# Fitting a helical minibinder to a Pseudomonas DUF1318 protein

An exposed phenylalanine, ringed by acidic side chains, marked the binding site on the target, a DUF1318 domain-containing protein from Pseudomonas. All structures here were modelled, and all effects on binding were predicted from them rather than measured.

Target sequence: MNTTRLILPLLASLAGEATAHAENLDQTEARTRIGQVLTCKRTVSPEQFDALVKAAKGQATVQASELSDAEYSLPQPVDVYGKPITQLTAHAASDGEGDFNEFSGVFKGQRVEDIARLSGIGKDDLGHYTQAVGNHDLSLRDESGSTYIACTQDKRSAQ

Starting minibinder: QEETEEEKKERKEELEILLEEKIKARNKYKQLMEVFKNSDNYNYFLRRFEFFERRIEKAKKELEQ

Predicted structure:
Amino acid sequence: MNTTRLILPLLASLAGEATAHAENLDQTEARTRIGQVLTCKRTVSPEQFDALVKAAKGQATVQASELSDAEYSLPQPVDVYGKPITQLTAHAASDGEGDFNEFSGVFKGQRVEDIARLSGIGKDDLGHYTQAVGNHDLSLRDESGSTYIACTQDKRSAQ
Amino acid sequence: QEETEEEKKERKEELEILLEEKIKARNKYKQLMEVFKNSDNYNYFLRRFEFFERRIEKAKKELEQ
């Protein structure tokens, strides 16, 4: 039971099918994982986050630089606390900033107090909407009438 | 569990190094805010400056323990 046809198509089929299946199967799962990153339930590198956004068929709208974080838009929203997010950012700490990454999303037109109530994130000792989640820092902030949710993934080994 | 005096010293020395890193980063973004005060990038640098201000406050509080 050995045919030249099985050997050749198997190699080509595996490569083609893996690529096609990964792309199709990953879109819904990619959005789920993005939501997990934004709420500090999943740890990723900036490169892994970019791959998740691409698997969700999102587009990079601003490339990371010394002048801005990476920005992304999603064609289908990620649901976080029952609210849609389609705009995301990623910050990789540069030399001299320490060893962290930060991933964020925007609740357009939602008040920070409302998202805080939905999420259960309260104010810390310093009056900021923050919550420790393992080694990560989950935060909410108001900006121009919208709420940003951010997960700061601090990689300090001594802490 | 219980921290030894040597472990506490090492922890505080590491916290001080990390605090100095945050202060340098905060100062970088403060300078960038001033340089770009009339540009679309101002709000980005302001957000980073405020981020490091919060991290510095937290680190100083940790050092008091």
């Amino acid at each position: 039971m050995n045919t030249t046809r099985l050997i050749l198509p198997l190699l080509a089929s595996l490569a083609g099918e893996a690529t096609a299946h990964a792309e199709n199967l990953d879109q819904t799962e990619a959005r789920t994982r993005i939501g997990q990153v934004l709420t500090c339930k999943r740890t990723v590198s900036p490169e892994q986050f970019d791959a998740l956004v691409k698997a969700a068929k999102g587009q990079a709208t601003v490339q990371a630089s010394e002048l801005s974080d990476a920005e992304y838009s999603l064609p289908q929203p990620v649901d976080v606390y029952g609210k849609p997010i389609t705009q995301l950012t990623a910050h990789a700490a540069s030399d001299g900033e320490g060893d962290f990454n930060e991933f964020s999303g925007v609740f357009k037109g939602q008040r920070v107090e409302d998202i805080a109530r939905l999420s259960g994130i309260g104010k810390d000792d310093l009056g900021h909407y923050t919550q420790a989640v393992g080694n990560h820092d989950l935060s909410l902030r108001d900006e121009s009438g919208s709420t940003y949710i951010a997960c700061t993934q601090d990689k300090r080994s001594a802490q | 569990q219980e921290e030894t005096e040597e472990e506490k010293k090492e922890r505080k020395e590491e916290l001080e190094i990390l605090l100095e890193e945050k202060i340098k980063a905060r100062n970088k973004y403060k300078q960038l805010m001033e340089v770009f005060k009339n540009s679309d990038n101002y709000n980005y640098f302001l957000r980073r400056f405020e981020f490091f201000e919060r991290r510095i406050e937290k680190a100083k509080k940790e050092l008091e323990q």

The 65-residue binder met the target with two helices. Helix 1 ran past the target's Glu97 and Arg156, while helix 2 stretched from its Leu67, across the phenylalanine, Phe100, to its Asp125. Each variant was made from the working design, the best binder up to that point, and every mutation was in the binder.

## 1. Positions 15 and 29

The mutant with histidine in place of Leu15 and lysine in place of Tyr29 was predicted to bind less avidly than the starting design. Position 15 made no steady contact either way. Lys29 traded a hydrogen bond to the target's Glu97 for a salt bridge, but elsewhere binder Leu18 and Lys61 lost their partners.

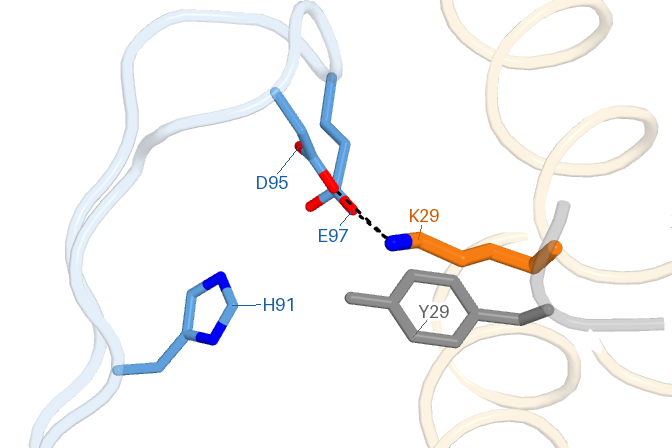
Lysine in place of Tyr29 near target Glu97, with the old side chain gray, the new one orange and target residues blue. These views use one predicted model apiece and draw its polar contacts as dashes; the text counts only contacts that most of the models share.

## 2. Positions 21 and 61

With tyrosine in place of Glu21 and arginine in place of Lys61, the predicted advantage went to the working design. Tyr21 settled against the target's Glu97 and Gly98, but Arg61 gave up a salt bridge with target Asp125 to rest on neighboring Leu126, perhaps a poor exchange.

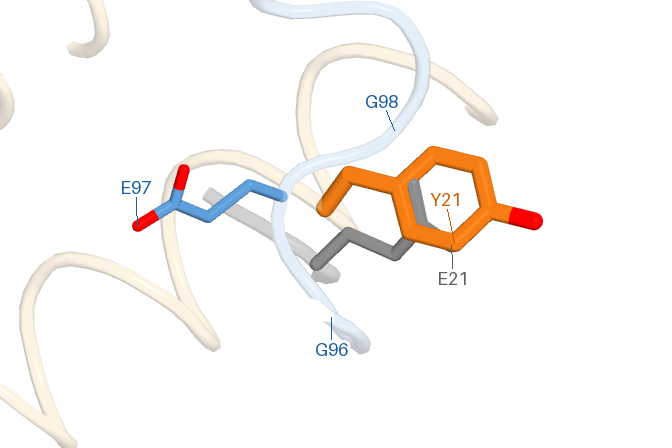
Tyrosine in place of Glu21, beside target Glu97 and Gly98.

## 3. Positions 47, 48 and 62

Putting asparagine in place of Arg47, histidine in place of Arg48 and glutamine in place of Glu62 hurt predicted binding badly. The variant could not be placed reliably. The arginines had formed salt bridges with the target's Glu143, Asp69 and Glu102, which shorter, largely neutral side chains would struggle to replace.

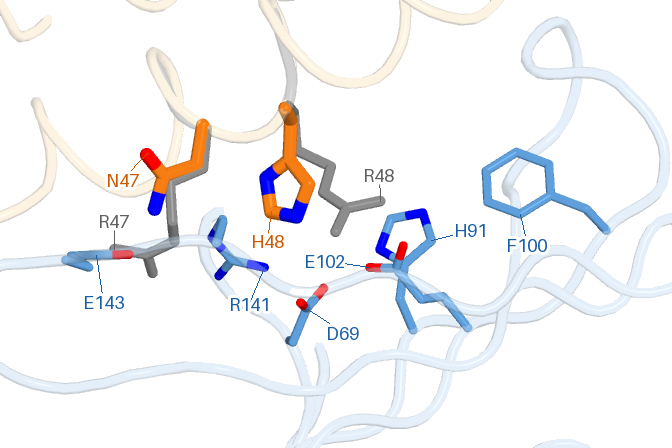
Asparagine and histidine in place of Arg47 and Arg48, laid onto the earlier pose near target Asp69, Glu102 and Glu143.

## 4. Positions 36, 47 and 48

A variant with glutamate in place of Phe36, glutamine in place of Arg47 and methionine in place of Arg48 was expected to bind far less avidly than the working design. No dependable pose emerged. Both positive charges were gone again, as was a ring that had covered the target's Leu67.

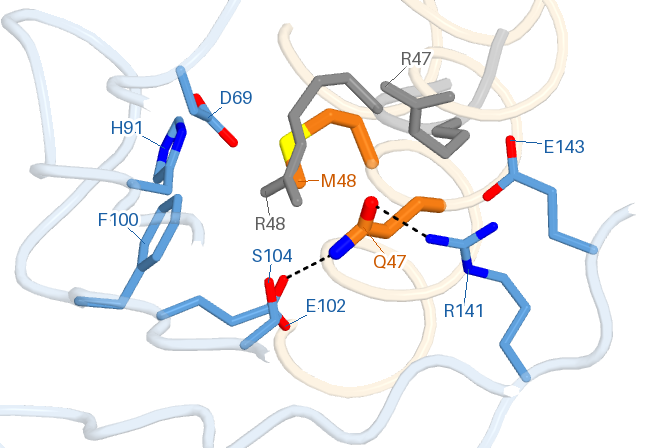
Glutamine and methionine in place of Arg47 and Arg48, near target Asp69, Glu102 and Glu143.

## 5. Positions 36, 45 and 52

Against serine in place of Phe36, tyrosine in place of Phe45 and serine in place of Phe52, the working design held a large predicted advantage. The variant's position was uncertain. Small, polar serines probably could not replace the rings lying against the target's Leu67 and Phe100.

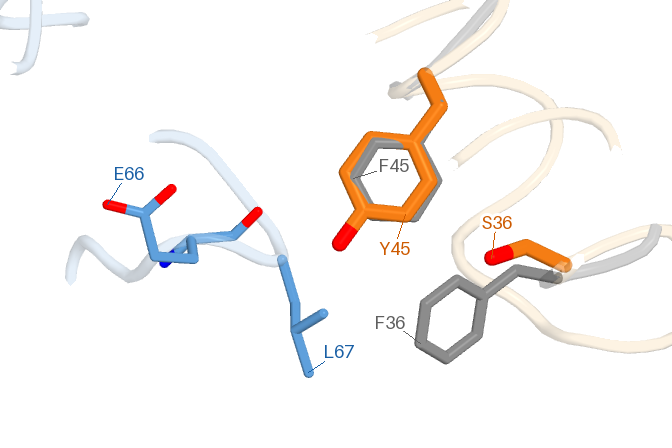
Serine and tyrosine in place of Phe36 and Phe45, laid onto the earlier pose beside target Glu66 and Leu67.

## 6. Positions 21, 47 and 61

Aspartate in place of Glu21, lysine in place of Arg47 and arginine in place of Lys61 together hurt computed binding. All three formed salt bridges, with the target's Arg156, Glu143 and Asp125 respectively. The cost may have lain at the center, where binder Arg48 lost its bridge to target Asp69 and binder Phe51 left target Phe100.

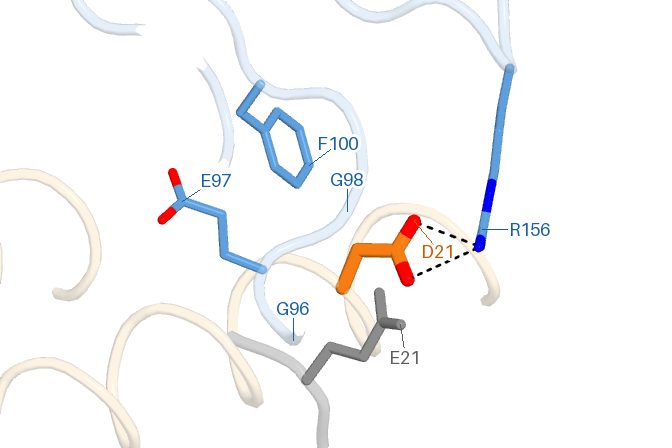
Aspartate in place of Glu21, near target Phe100 and Arg156.

## 7. Positions 14, 22 and 51

The mutant with lysine in place of Glu14, tyrosine in place of Lys22 and valine in place of Phe51 was predicted to bind less avidly than the working design. Tyr22 reached the target's Phe100, but the small valine lost contact with both that ring and target Thr152. The binder shifted, and its Lys28 lost a salt bridge to target Glu97.

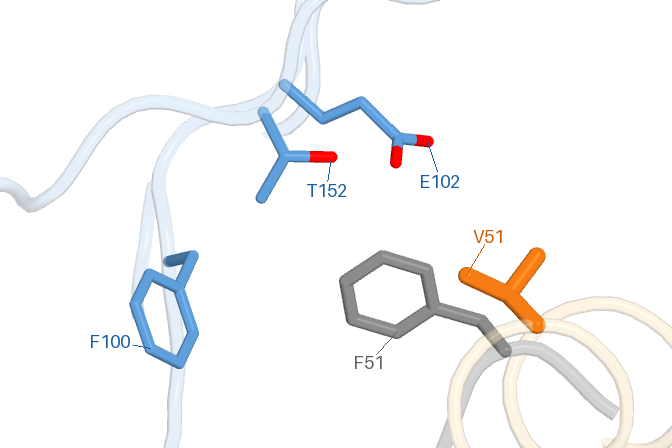
Valine in place of Phe51, near target Phe100, Glu102 and Thr152.

## 8. Positions 47 and 48

With lysine in place of Arg47 and threonine in place of Arg48, the prediction strongly favored the working design. The variant found no reliable pose. Lys47 had still reached the target's Glu143 in variant 6, so suspicion fell mainly on the short, uncharged threonine.

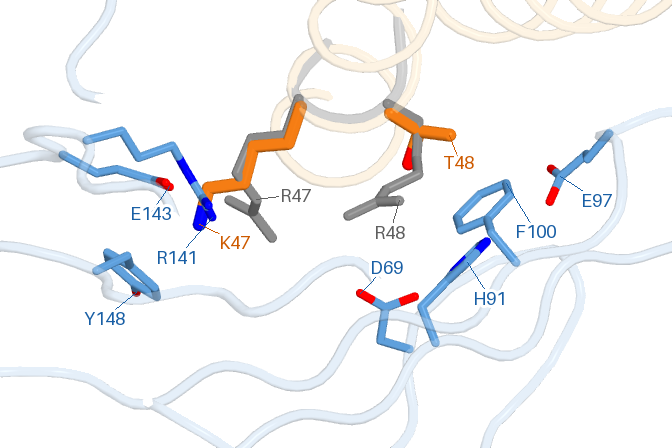
Lysine and threonine in place of Arg47 and Arg48, laid onto the earlier pose near target Asp69, His91 and Glu143.

## 9. Positions 28, 52 and 57

Introducing arginine in place of Lys28, tyrosine in place of Phe52 and aspartate in place of Glu57 was about neutral for predicted binding, and the working design stayed. In a shifted pose, Arg28 kept the bridge to target Glu97, and Tyr52 hydrogen-bonded to target Asp99. Asp57, however, left target Leu126 and sat near the like-charged Asp125, possibly cancelling a gain.

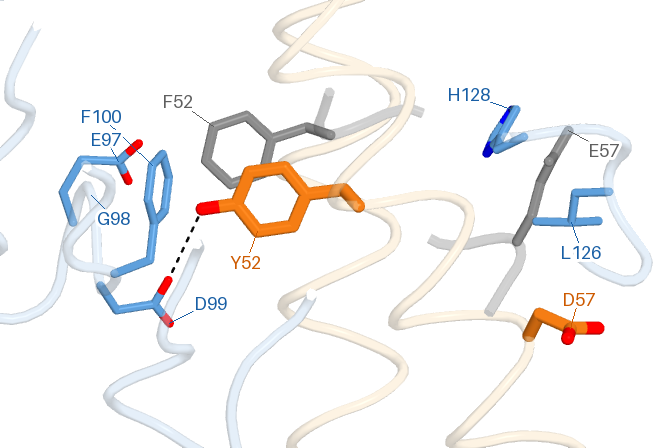
Tyrosine and aspartate in place of Phe52 and Glu57, near target Asp99, Phe100 and Leu126.

## 10. Positions 22, 55 and 57

The mutant with tyrosine in place of Lys22, phenylalanine in place of Arg55 and tyrosine in place of Glu57 was expected to bind more avidly, and it became the working design. Tyr22 removed a positive charge near the target's Arg156 and lay against its Gly98. Phe55 gave up salt bridges with target Asp137 and Asp154 to rest on Asp137 and Thr152, while Tyr57 offered target Leu126 a ring. Less repulsion and more nonpolar contact may both have contributed.

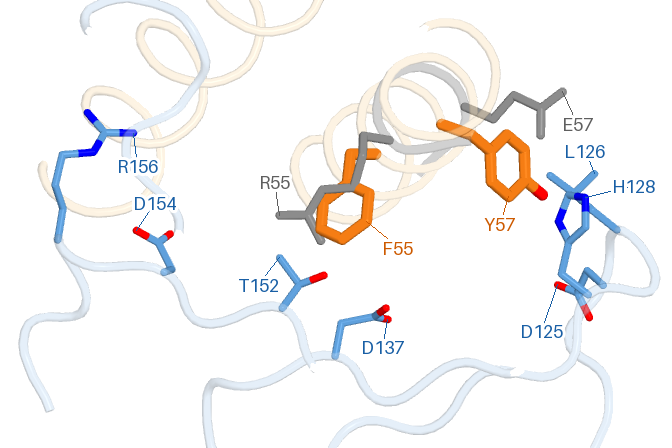
Phenylalanine and tyrosine in place of Arg55 and Glu57, near target Leu126, Asp137 and Thr152.

## 11. Positions 18 and 28

Against methionine in place of Leu18 and arginine in place of Lys28, the computed advantage lay with the working design. Arg28 preserved the bridge to target Glu97. Met18 still touched target Arg156 but no longer Gly98, and binder Glu21 lost its hold on the loop containing that glycine.

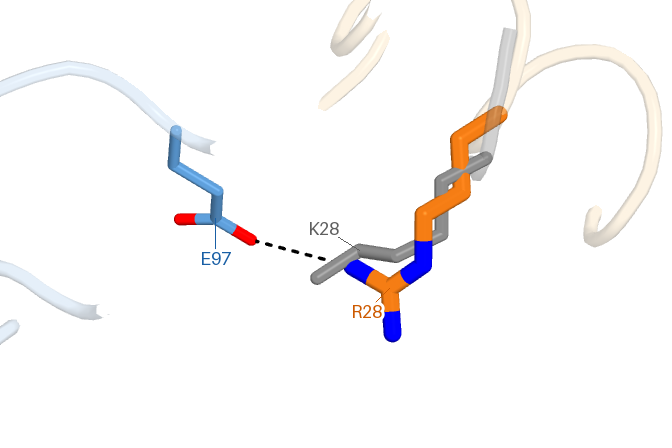
Arginine in place of Lys28, beside target Glu97.

## 12. Positions 43 and 52

Leucine in place of Asn43 with tyrosine in place of Phe52 helped predicted binding, and both were carried forward. Leu43 only grazed the target's Glu143. Tyr52 kept the ring contacts with target Glu97 and Phe100 and added a hydrogen bond to the Glu97 backbone. That bond was a plausible source of the gain, though neither mutation was tried alone.

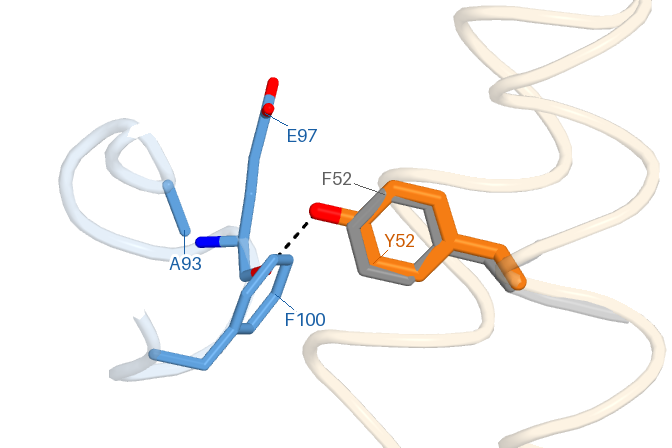
Tyrosine in place of Phe52, near target Glu97 and Phe100.

## 13. Positions 44 and 61

A variant with phenylalanine in place of Tyr44 and glutamate in place of Lys61 was predicted to bind far less avidly than the working design. Its pose was unresolved. Phe44 lacked the hydroxyl that had bonded to target Asp69. Lys61 had no steady partner at this stage, but reversing its charge near an acidic target loop may also have mattered.

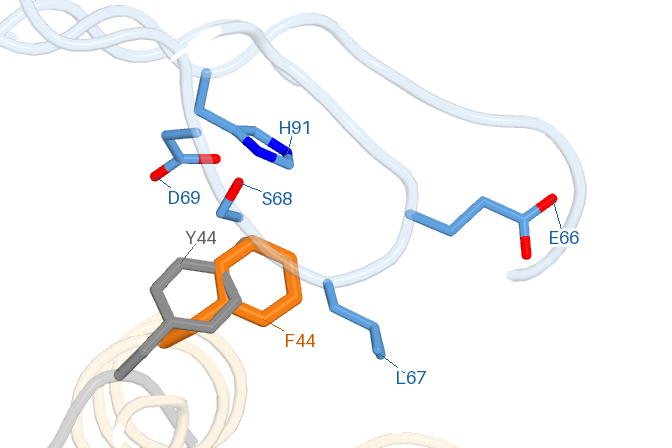
Phenylalanine in place of Tyr44, near target Leu67, Ser68 and Asp69.

## 14. Positions 14 and 47

With glutamine in place of Glu14 and glutamate in place of Arg47, the working design kept the predicted advantage. Gln14 made no lasting contact. Glu47 paired with the target's Arg141 instead of Glu143, but brought negative charge close to target Asp69 and Glu102, and binder Arg48 lost its bridge to Asp69.

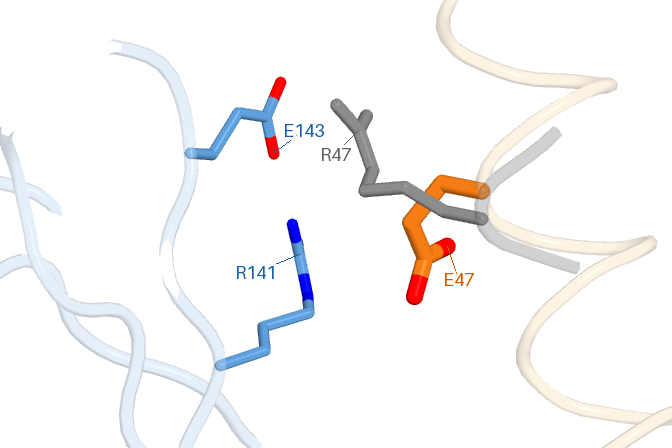
Glutamate in place of Arg47, near target Arg141 and Glu143.

## 15. Positions 11 and 43

Histidine in place of Arg11 with tyrosine in place of Leu43 hurt modelled binding severely. His11 lost touch with the target's Gln159, and binder Glu21 came away from the target's Glu97 loop. Yet Tyr43 lay against target Glu143 and bonded to Ser144, and helix 2 gained further contacts. The contacts did not explain so large a drop.

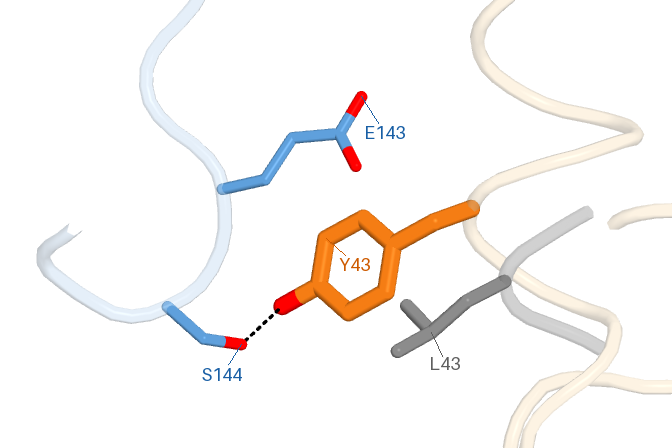
Tyrosine in place of Leu43, beside target Glu143 and Ser144.

## 16. Positions 17, 29 and 57

The mutant with phenylalanine in place of Ile17, leucine in place of Tyr29 and asparagine in place of Tyr57 was expected to bind much less avidly than the working design. No trustworthy complex emerged. Ile17 and Tyr29 had only brushed the target, so losing the ring against target Leu126 was one possible cause.

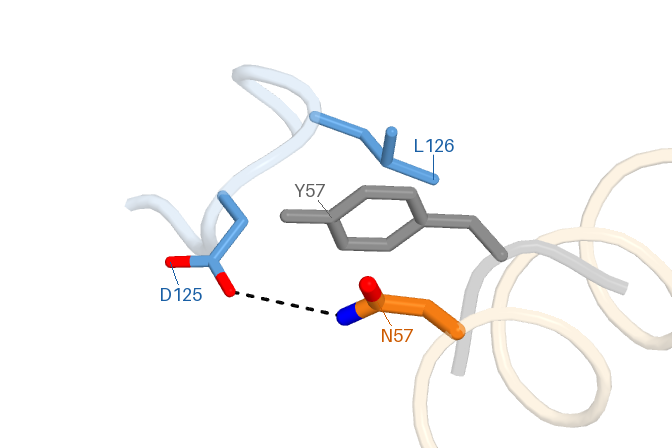
Asparagine in place of Tyr57, near target Asp125 and Leu126.

## 17. Positions 48 and 54

Against lysine in place of Arg48 and leucine in place of Arg54, the working design led by a wide predicted margin. The variant could not be positioned with confidence. Leucine could not keep Arg54's polar bonds to target Thr130 and Asp137. Lysine retained its predecessor's charge but lacked the broad guanidinium group that had spanned target Asp69 and Glu102.

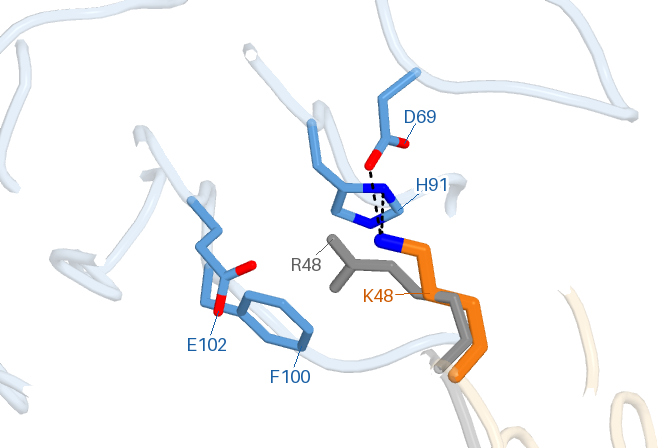
Lysine in place of Arg48, near target Asp69, His91 and Glu102.

## 18. Positions 25, 51 and 54

Lysine in place of Ala25, valine in place of Phe51 and leucine in place of Arg54 together helped predicted binding, and all entered the working design. The binder shifted, and Lys25 formed a salt bridge with target Asp99 despite the nearby Arg156. Val51 touched target Phe100, and Leu54 rested on target Asp137. Both had appeared in unsuccessful variants, so their value probably depended on the accompanying mutations and the pose.

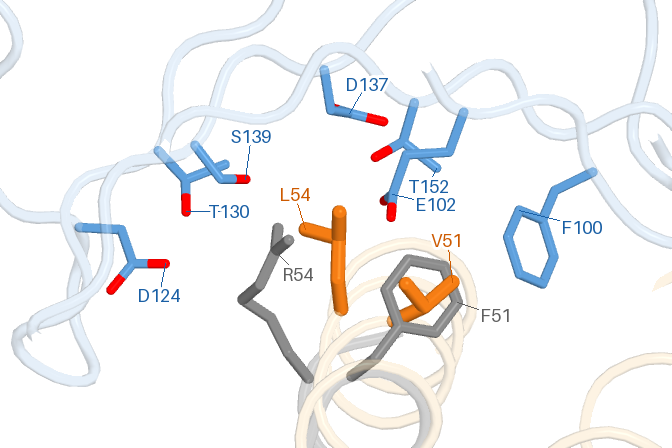
Valine and leucine in place of Phe51 and Arg54, near target Phe100, Thr130 and Asp137.

## 19. Positions 25, 43 and 55

The mutant with alanine in place of Lys25, asparagine in place of Leu43 and arginine in place of Phe55 was predicted to bind far less avidly than the working design. All three restored starting residues. Asn43 still touched target Glu143, and Arg55 regained its bridges to target Asp137 and Asp154 but left Thr152. Ala25 lost the bridge to target Asp99, and binder Tyr22 lost a hydrogen bond to target Asp154. The recovered charge pairs apparently could not compensate.

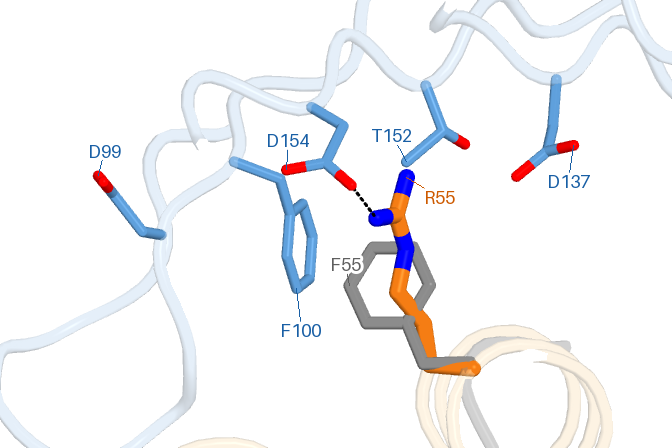
Arginine in place of Phe55, near target Phe100, Asp137 and Asp154.

## What this target wants from a binder

Variant 18 was the best design, predicted to bind far better than the start. It combined Tyr22, Phe55 and Tyr57 from variant 10 and Leu43 and Tyr52 from variant 12 with its own Lys25, Val51 and Leu54.

Final sequence: QEETEEEKKERKEELEILLEEYIKKRNKYKQLMEVFKNSDNYLYFLRRFEVYELFIYKAKKELEQ

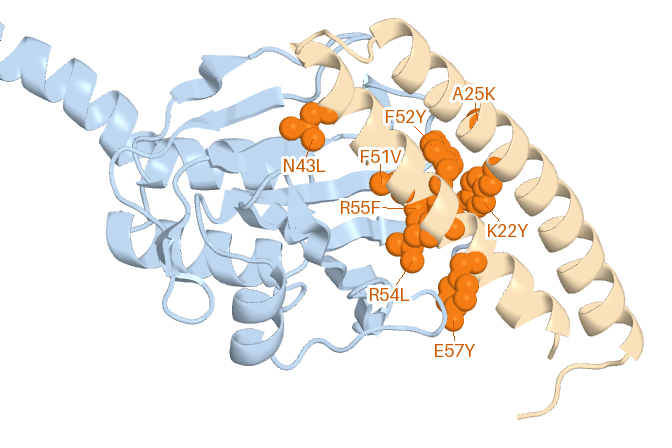
The final complex, with the target pale blue, the binder pale orange and side chains that differ from the start as orange spheres.

The predictions favored a largely nonpolar patch on helix 2 over the target's Phe100, made of Val51, Tyr52 and Phe55, with Leu54 alongside. They also favored arginine at binder position 48, paired with target Asp69 and lying against His91. Every variant that replaced it, even with lysine, fared far worse, although each carried other mutations.

Around this center, tyrosines at binder positions 22, 44 and 57 suited the mixed polar and nonpolar surface, and binder Phe45 covered target Leu67. Positive side chains met the acidic rim: binder Lys25, Lys28, Arg47, Lys58 and Lys61 paired with target Asp99, Glu97, Glu143, Asp137 and Asp125 respectively.

The predictions argued against acidic residues at binder positions 47 and 61, against swapping interface rings for small polar side chains, and against gaining peripheral salt bridges at the expense of central contacts. Because mutations always came in groups, these preferences applied most securely to the combinations tried.